Designing a minibinder against an OmpA family protein from Spirosoma

The target is an OmpA family protein from Spirosoma, possibly a single domain of it: MFTPISLYFPLNEANYINTGETKKFFKEASGYLRKHKNRKLLVTGYTDNAGPSDVNQRLSRERANSVKQKLRKSGIRTDQITVVAKGEKDPKYSNDTREGRKANRRVSVVVQ

We start from this 64-residue minibinder: MNINDLSNEELIALFKKNGYGEKYKLTIEQIAKAKAVVEKVHKEAPMAFSDEIQFMQMLIADEQ

Predicted starting complex, target first:
Amino acid sequence: MFTPISLYFPLNEANYINTGETKKFFKEASGYLRKHKNRKLLVTGYTDNAGPSDVNQRLSRERANSVKQKLRKSGIRTDQITVVAKGEKDPKYSNDTREGRKANRRVSVVVQ
Amino acid sequence: MNINDLSNEELIALFKKNGYGEKYKLTIEQIAKAKAVVEKVHKEAPMAFSDEIQFMQMLIADEQ
């Protein structure tokens, strides 16, 4: 039912850029999760492969937690949100190009 | 639908509908540049339309 959504962070911004699409996703997910107490959101943070792994792990967790807070403000219960920090692991795009590295710097939100 | 189904002018209109133009300056040049990046990334792994829009807006914000 829900297509996963990705959220991208501008280089010097602590938060992703909100859009009509992200607002719609959060609103609909909130209503769905309210009706389905056994369902959860998986919020996964990723980085590119630049820099030390422990820094990337921390950064990915910070980004995922930022998204978690937005989800809570949308009315989603904390016990229905799981945060995973992947750092640079499991890249979806090439880390060999600037464009691929930008695309790896994201947070993924999936209804499980 | 994907970003290639929309003209640069239609993309600007969509971004303004999202409230994007209030915080960030939008030009045809910025849209074309961001679109080219998305096309490159999409070839590596397909990106859903909503993700393409979010990514374009992030790219434009990074250039401000």
């Amino acid at each position: 039912m829900f297509t996963p959504i990705s959220l991208y962070f501008p280089l010097n911004e602590a938060n992703y850029i909100n859009t009509g699409e992200t607002k719609k996703f959060f609103k609909e997910a909130s209503g769905y999760l309210r009706k389905h107490k056994n369902r959860k959101l998986l919020v996964t943070g990723y980085t590119d492969n630049a820099g030390p792994s422990d820094v990337n792990q921390r950064l990915s967790r910070e980004r995922a937690n930022s998204v978690k807070q937005k989800l809570r403000k949308s009315g989603i219960r904390t016990d229905q949100i799981t945060v995973v920090a992947k750092g640079e692991k499991d890249p979806k795009y090439s880390n060999d190009t600037r464009e691929g590295r930008k695309a790896n710097r994201r947070v993924s939100v999936v209804v499980q | 639908m994907n970003i290639n189904d929309l003209s640069n002018e239609e993309l600007i209109a969509l971004f303004k509908k999202n409230g994007y133009g209030e915080k960030y300056k939008l030009t045809i040049e910025q849209i074309a540049k961001a679109k080219a990046v998305v096309e490159k990334v999409h070839k590596e792994a397909p990106m859903a339309f909503s993700d393409e829009i979010q990514f374009m807006q992030m790219l434009i914000a990074d250039e401000q």

On the target, the site takes in the I5–L7 strand, the following loop with Y8, P10 and I17, and a patch comprising K92, Y93 and the helical residues E99, K102 and A103. The binder lays helix 3 along the strand and loop, reaching K102, while helix 2 and the loop after it meet target E99 and Y93.

Every structure and every change in binding here is predicted, not measured. In each trial, a script makes replacements in the best design so far, which we call the reference.

1. Summary for V41→N/D51→E/F55→I: a large predicted setback. In the reference, V41 rests on target Y93, E99 and A103, D51 hydrogen-bonds to target S6, and F55 sits against target Y8, K102 and A103. The variant cannot be placed reliably. Making one nonpolar contact polar while removing a ring from another may be the cost.

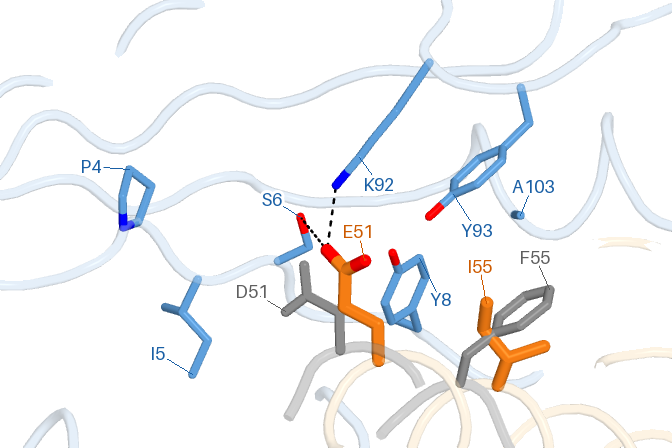
D51→E/F55→I near target S6, Y8 and A103, with old side chains gray, new ones orange and target residues blue. Dashes in these pictures mark polar contacts in a single prediction; the text follows the consensus of the predictions, so the two can differ.

2. In silico, the V37→P/V41→I/I53→R variant's affinity declines sharply relative to the reference. Both valines normally lean on target E99, while I53 only grazes target E21. The new binding position is uncertain, but proline lacks the backbone hydrogen that a helix uses, so disruption of helix 2 is a reasonable suspicion.

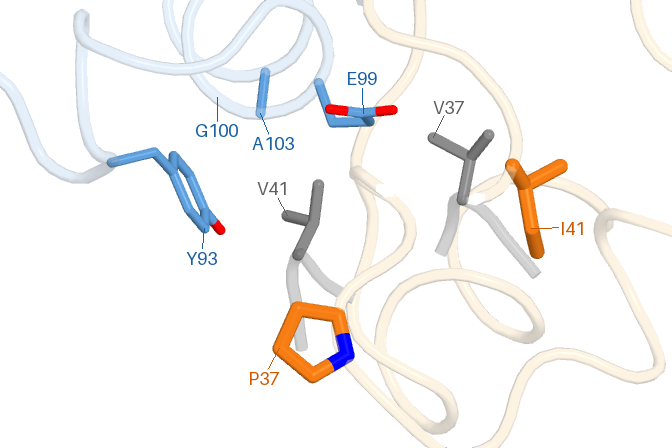
V41→I/V37→P, overlaid on the reference pose, near target Y93, E99 and A103.

3. What L14→H/Q54→W/E63→W produces is weaker predicted binding. Q54 had hydrogen-bonded to the target backbone at Y8 and I17, E63 had paired with target R98, and L14 had hardly taken part. We have no dependable structure for the variant, though tryptophan may be too bulky for the space at 54.

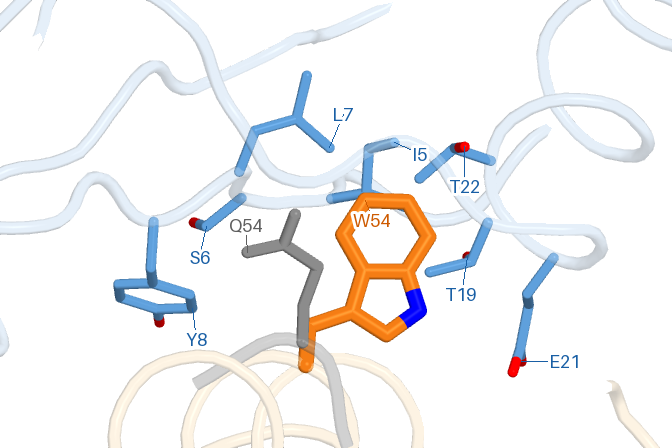
Q54→W among target L7, Y8, T19 and T22.

4. If Y20→M/V41→E/F55→M is engineered into this binder, the target is expected to find it a far looser partner. The rings that met target I17 and Y8 are gone, and position 41 brings a negative charge toward target E99. Lost packing and repulsion are both plausible, although the variant's own contacts remain unresolved.

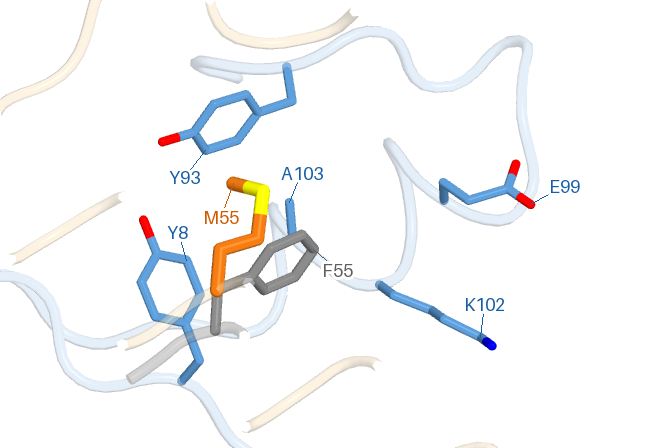
F55→M beside target Y8, K102 and A103.

5. The A45→E/F55→V/M58→W variant is modelled as a much worse binder than the reference. A45 had touched target K92 and Y93, and M58 had lain along target Y8, F9 and P10. Without a trustworthy pose, we can only suggest that valine underfills the space at 55 while tryptophan crowds the target loop.

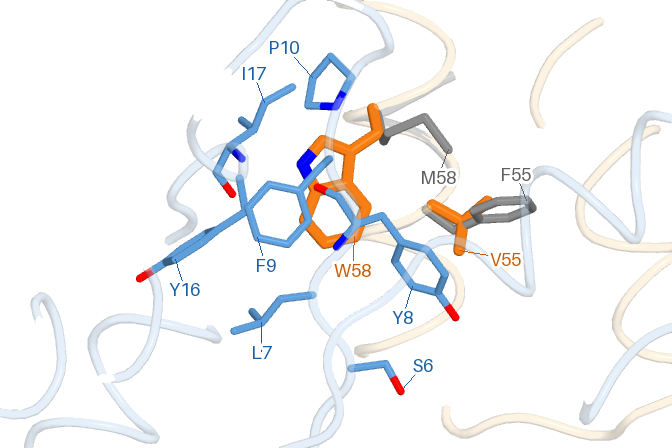
M58→W/F55→V, overlaid on the reference pose, beside target Y8, F9 and P10.

6. In the presence of N18→F/K40→R/A61→Y, predicted binding appears essentially unaffected. F18 settles on target G20, R40 preserves the salt bridge to target E99, and Y61 reaches target I17 as well as P10. However, Y24 loses target I17 and V41 loses target A103, so gains and losses may cancel. The starting design remains the reference.

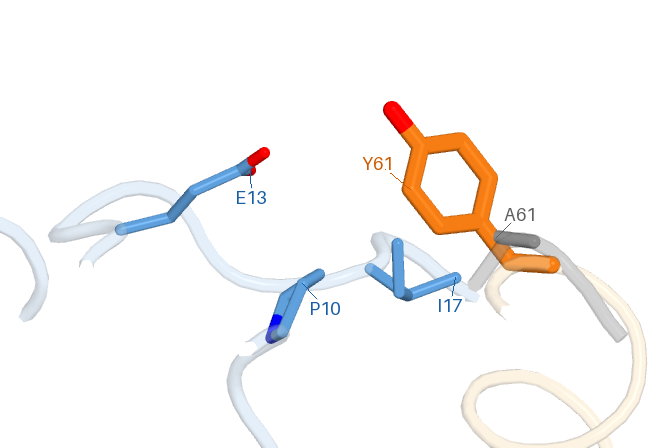
A61→Y near target P10, E13 and I17.

7. Summary for A45→Q: a predicted improvement, and we carry it forward. Glutamine in this loop touches target K92 and Y93, just as alanine did. Elsewhere, contacts are lost, including the salt bridge from D62 to target K102. The gain belongs to this single replacement, but the contacts do not explain it.

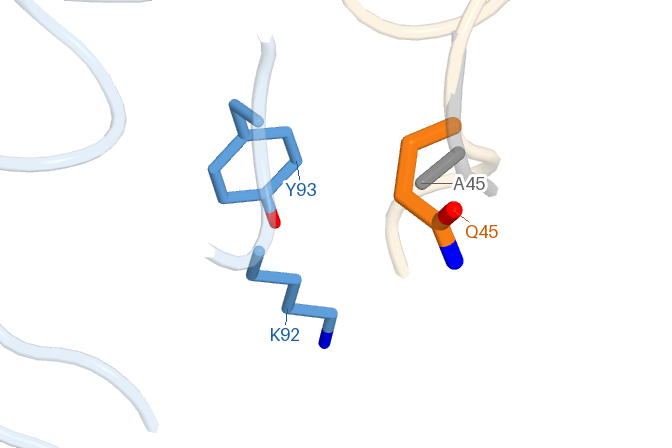
A45→Q beside target K92 and Y93.

8. In silico, the N18→S/V41→L/Q45→W variant's affinity falls below that of the reference. S18 stays marginal, L41 keeps valine's partners, and W45 adds a hydrogen bond from its backbone to target Y93, while K40 loses its packing against target E99. Larger side chains may fit this patch less comfortably, but no clear cause emerges.

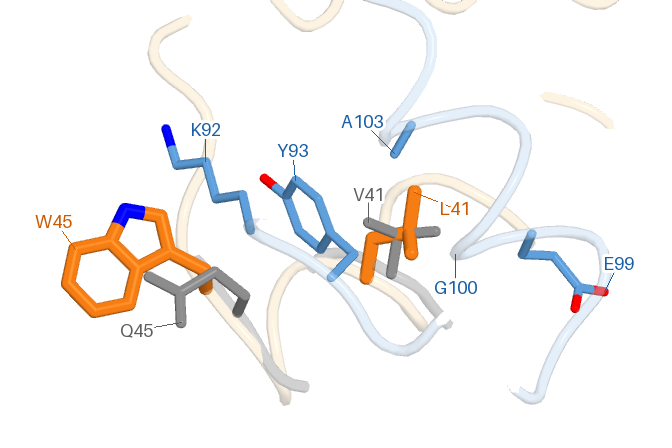
V41→L/Q45→W near target K92, Y93, E99 and A103.

9. What E52→Q/Q54→L/F55→Y produces is tighter predicted binding, giving us a new reference. Position 54 gives up hydrogen bonds to target T19 and T22, and leucine nestles against target I5, Y8 and T22. Y55 retains phenylalanine's contacts and adds a hydrogen bond to the backbone of target E99, presumably through its hydroxyl. Position 52 has no lasting contact either way. The changes at 54 and 55 both make chemical sense, but we cannot divide the credit.

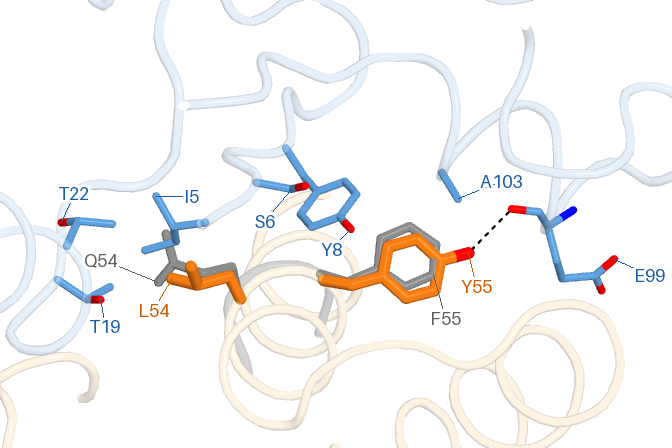
Q54→L/F55→Y among target I5, Y8, T22 and E99.

10. With Q45→L/M58→V built in, the target should find this binder a looser partner, according to the prediction. L45 still meets target K92 and Y93, but V58 keeps only target Y8 and loses P10. D51 also loses a hydrogen bond to target S6. A short, branched side chain may lack the reach that methionine provides.

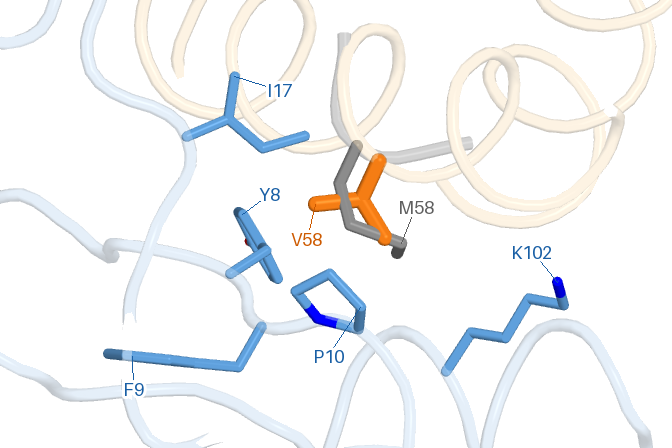
M58→V near target Y8, P10 and K102.

11. The M47→W/D51→Y/M58→I variant is computed to be a far worse binder than the reference. It alters the residues facing target Y93, S6 and the Y8–P10 stretch, respectively, and no reliable arrangement emerges. Two large rings and a branched side chain may each be hard to accommodate where a short aspartate and flexible methionines sat.

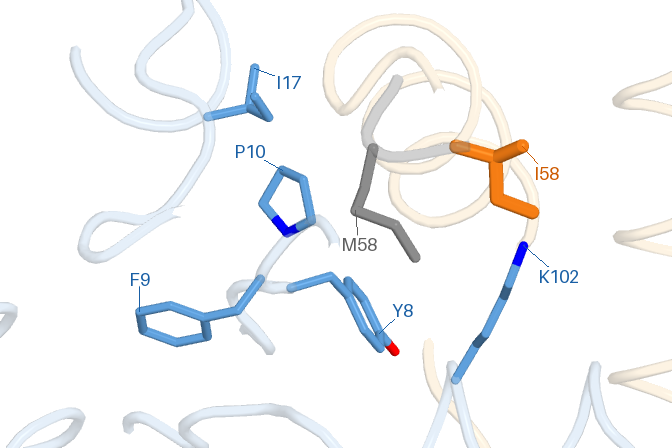
M58→I, overlaid on the reference pose, near target Y8, P10 and I17.

12. In the presence of E44→M/M47→V, modelled binding appears greatly diminished. E44 had only brushed target S94, whereas M47 had rested on target Y93; neither new residue holds a contact. D51 also loses part of its hold on target S6. Losing methionine against the aromatic ring is an attractive explanation, though this pair does not isolate it.

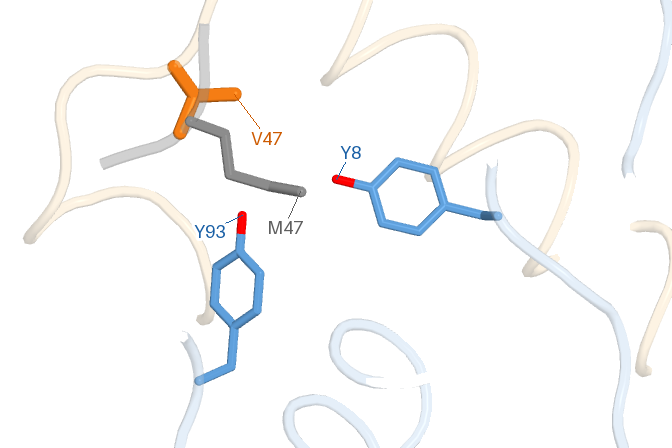
M47→V with target Y8 and Y93.

13. Summary for Y24→Q/Y55→D/L59→F: a severe predicted setback. Y24 had leaned on target I17, and L59 had just reached target K102. The variant's placement is unclear, but aspartate at 55 probably cannot replace a ring against target Y8 and A103, and it would put negative charge near target E99.

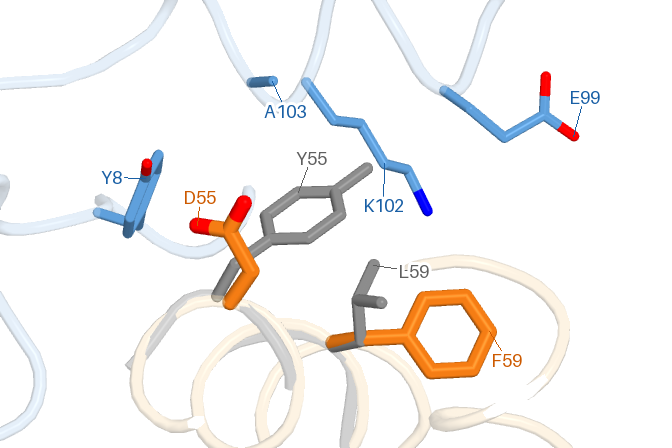
Y55→D/L59→F, overlaid on the reference pose, near target Y8, E99 and K102.

14. In silico, the Q45→A/E63→W variant's affinity improves over the reference, and both replacements are kept. The restored alanine touches target Y93 but not K92, and position 63 has no stable target contact before or after. Elsewhere, K23 gains a salt bridge and Y24 a hydrogen bond, both to target E13. The benefit may therefore be indirect. Since glutamine beat alanine earlier, we cannot assume that the reversal itself helps.

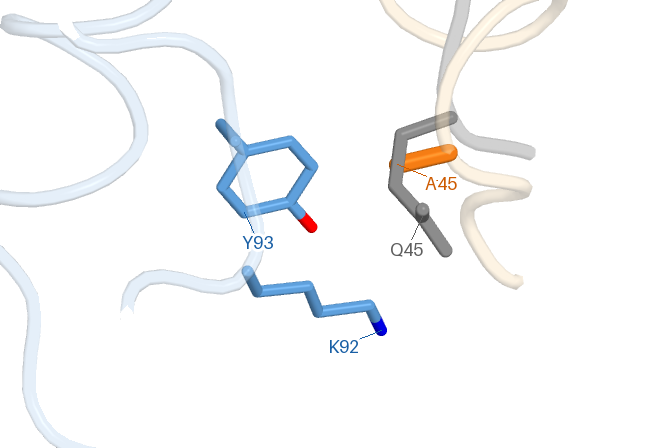
Q45→A beside target K92 and Y93.

15. What V37→I/E44→K/Q57→M produces is much weaker predicted binding. I37 still meets target E99, and K44 only skims target T97. Methionine at 57 stays against target T19 but loses glutamine's hydrogen bond to it, along with the contact to target I17. N18 and Y20 also let go of target G20 and T19, suggesting that this whole edge loosens.

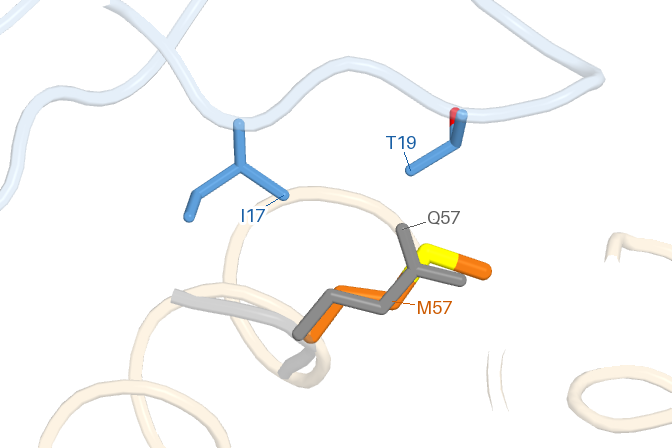
Q57→M beside target I17 and T19.

16. If M47→T/I53→H/M58→D is introduced, the target is predicted to find this a much looser partner. In the reference, M47 covers target Y93, I53 meets target E21, and M58 lies among target Y8, P10, I17 and K102. No convincing pose is found. Polar or charged groups are probably poor substitutes here, because burying them means stripping away water.

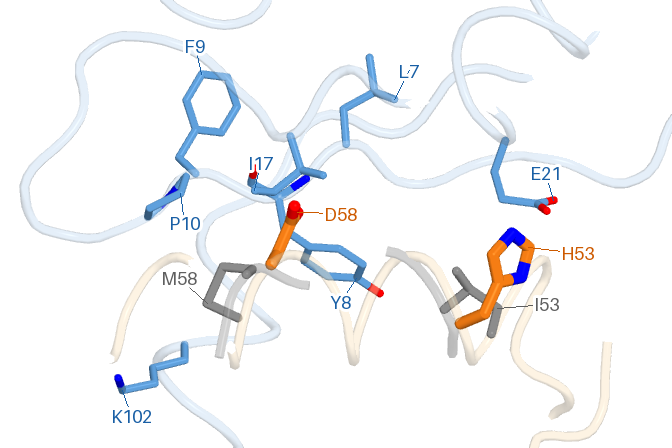
M58→D/I53→H, overlaid on the reference pose, near target Y8, P10, E21 and K102.

17. The Y20→W/K23→Y/L54→G variant is predicted to bind far less well than the reference. Position 20 shifts from target T19 to I17, and Y23 forfeits the salt bridge to target E13. Where leucine pressed on target I5, Y8, I17 and E21, glycine makes only glancing contacts. It likely leaves a gap and may also destabilize helix 3.

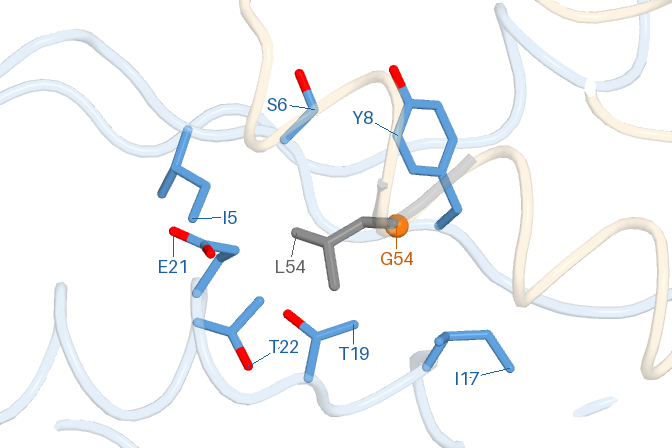
L54→G among target I5, Y8, I17 and E21.

18. In the presence of N18→S/L59→I/D62→L, computed binding appears sharply diminished. N18 had hydrogen-bonded to the target backbone at G20 and E21, and L59 was peripheral. D62 had bonded to the backbone of target L11 and paired with target K102. The new geometry is uncertain, but a leucine side chain can do neither job, which may contribute.

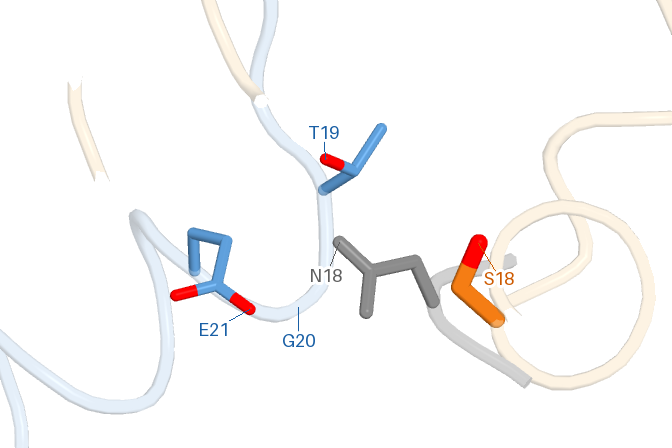
N18→S, overlaid on the reference pose, beside target T19, G20 and E21.

19. Summary for Y20→F/D51→T/I53→V: a predicted improvement, which we keep. F20 and V53 preserve the contacts with target T19 and E21, respectively. T51 retains the hydrogen bond to the backbone of target S6 and now touches target Y8, although L54 loses that ring. Threonine's hydroxyl and methyl may suit this partly polar spot, but the gain belongs to the three replacements together.

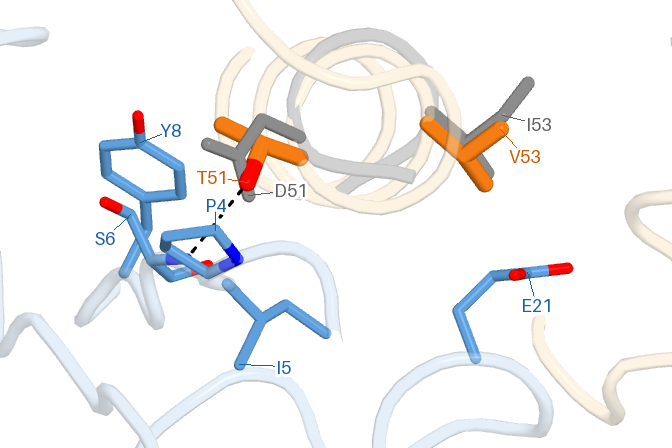
D51→T/I53→V near target S6, Y8 and E21.

The best design overall comes from trial 19. It carries Y20→F/D51→T/E52→Q/I53→V/Q54→L/F55→Y/E63→W, has a confidently modelled interface, and is predicted to bind far better than the start. Its sequence is: MNINDLSNEELIALFKKNGFGEKYKLTIEQIAKAKAVVEKVHKEAPMAFSTQVLYMQMLIADWQ

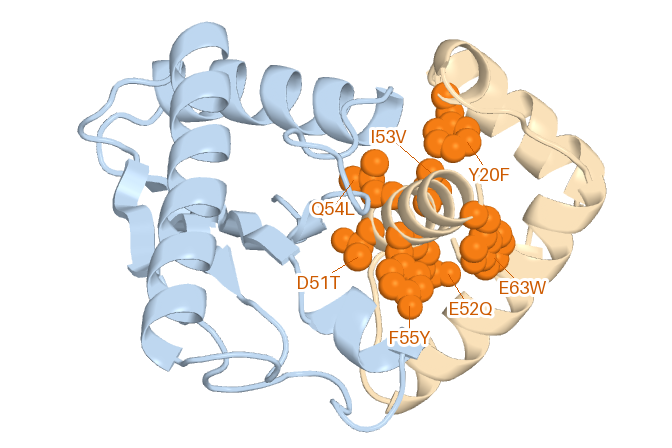
The whole final complex, with the target pale blue, the binder pale orange and side chains that differ from the start as orange spheres.

So what does this target want? Most replacements came in groups, so the preferences are inferences. The predictions favor an interface carried by helix 3, with leucine at 54 against target I5 and I17, an aromatic ring at 55 against target Y8, K102 and A103, and flexible methionine at 58. Tyrosine at 55 can also bond to the backbone of target E99. Nearby, they favor compact V41 and long, nonpolar M47 on target Y93.

Around that center, they favor polar partners: a small hydrogen-bonding residue such as threonine at 51 for target S6, Q57 for target T19, and acidic D62 for target L11 and K102. At the edge, N18 meets target G20, while K23 and Y24 engage target E13.

They disfavor designs that remove the ring at 55, replace methionine at 47 or 58, put glycine or tryptophan at 54, enlarge 41 or 51, add acidic groups to the nonpolar contacts, or put proline in helix 2.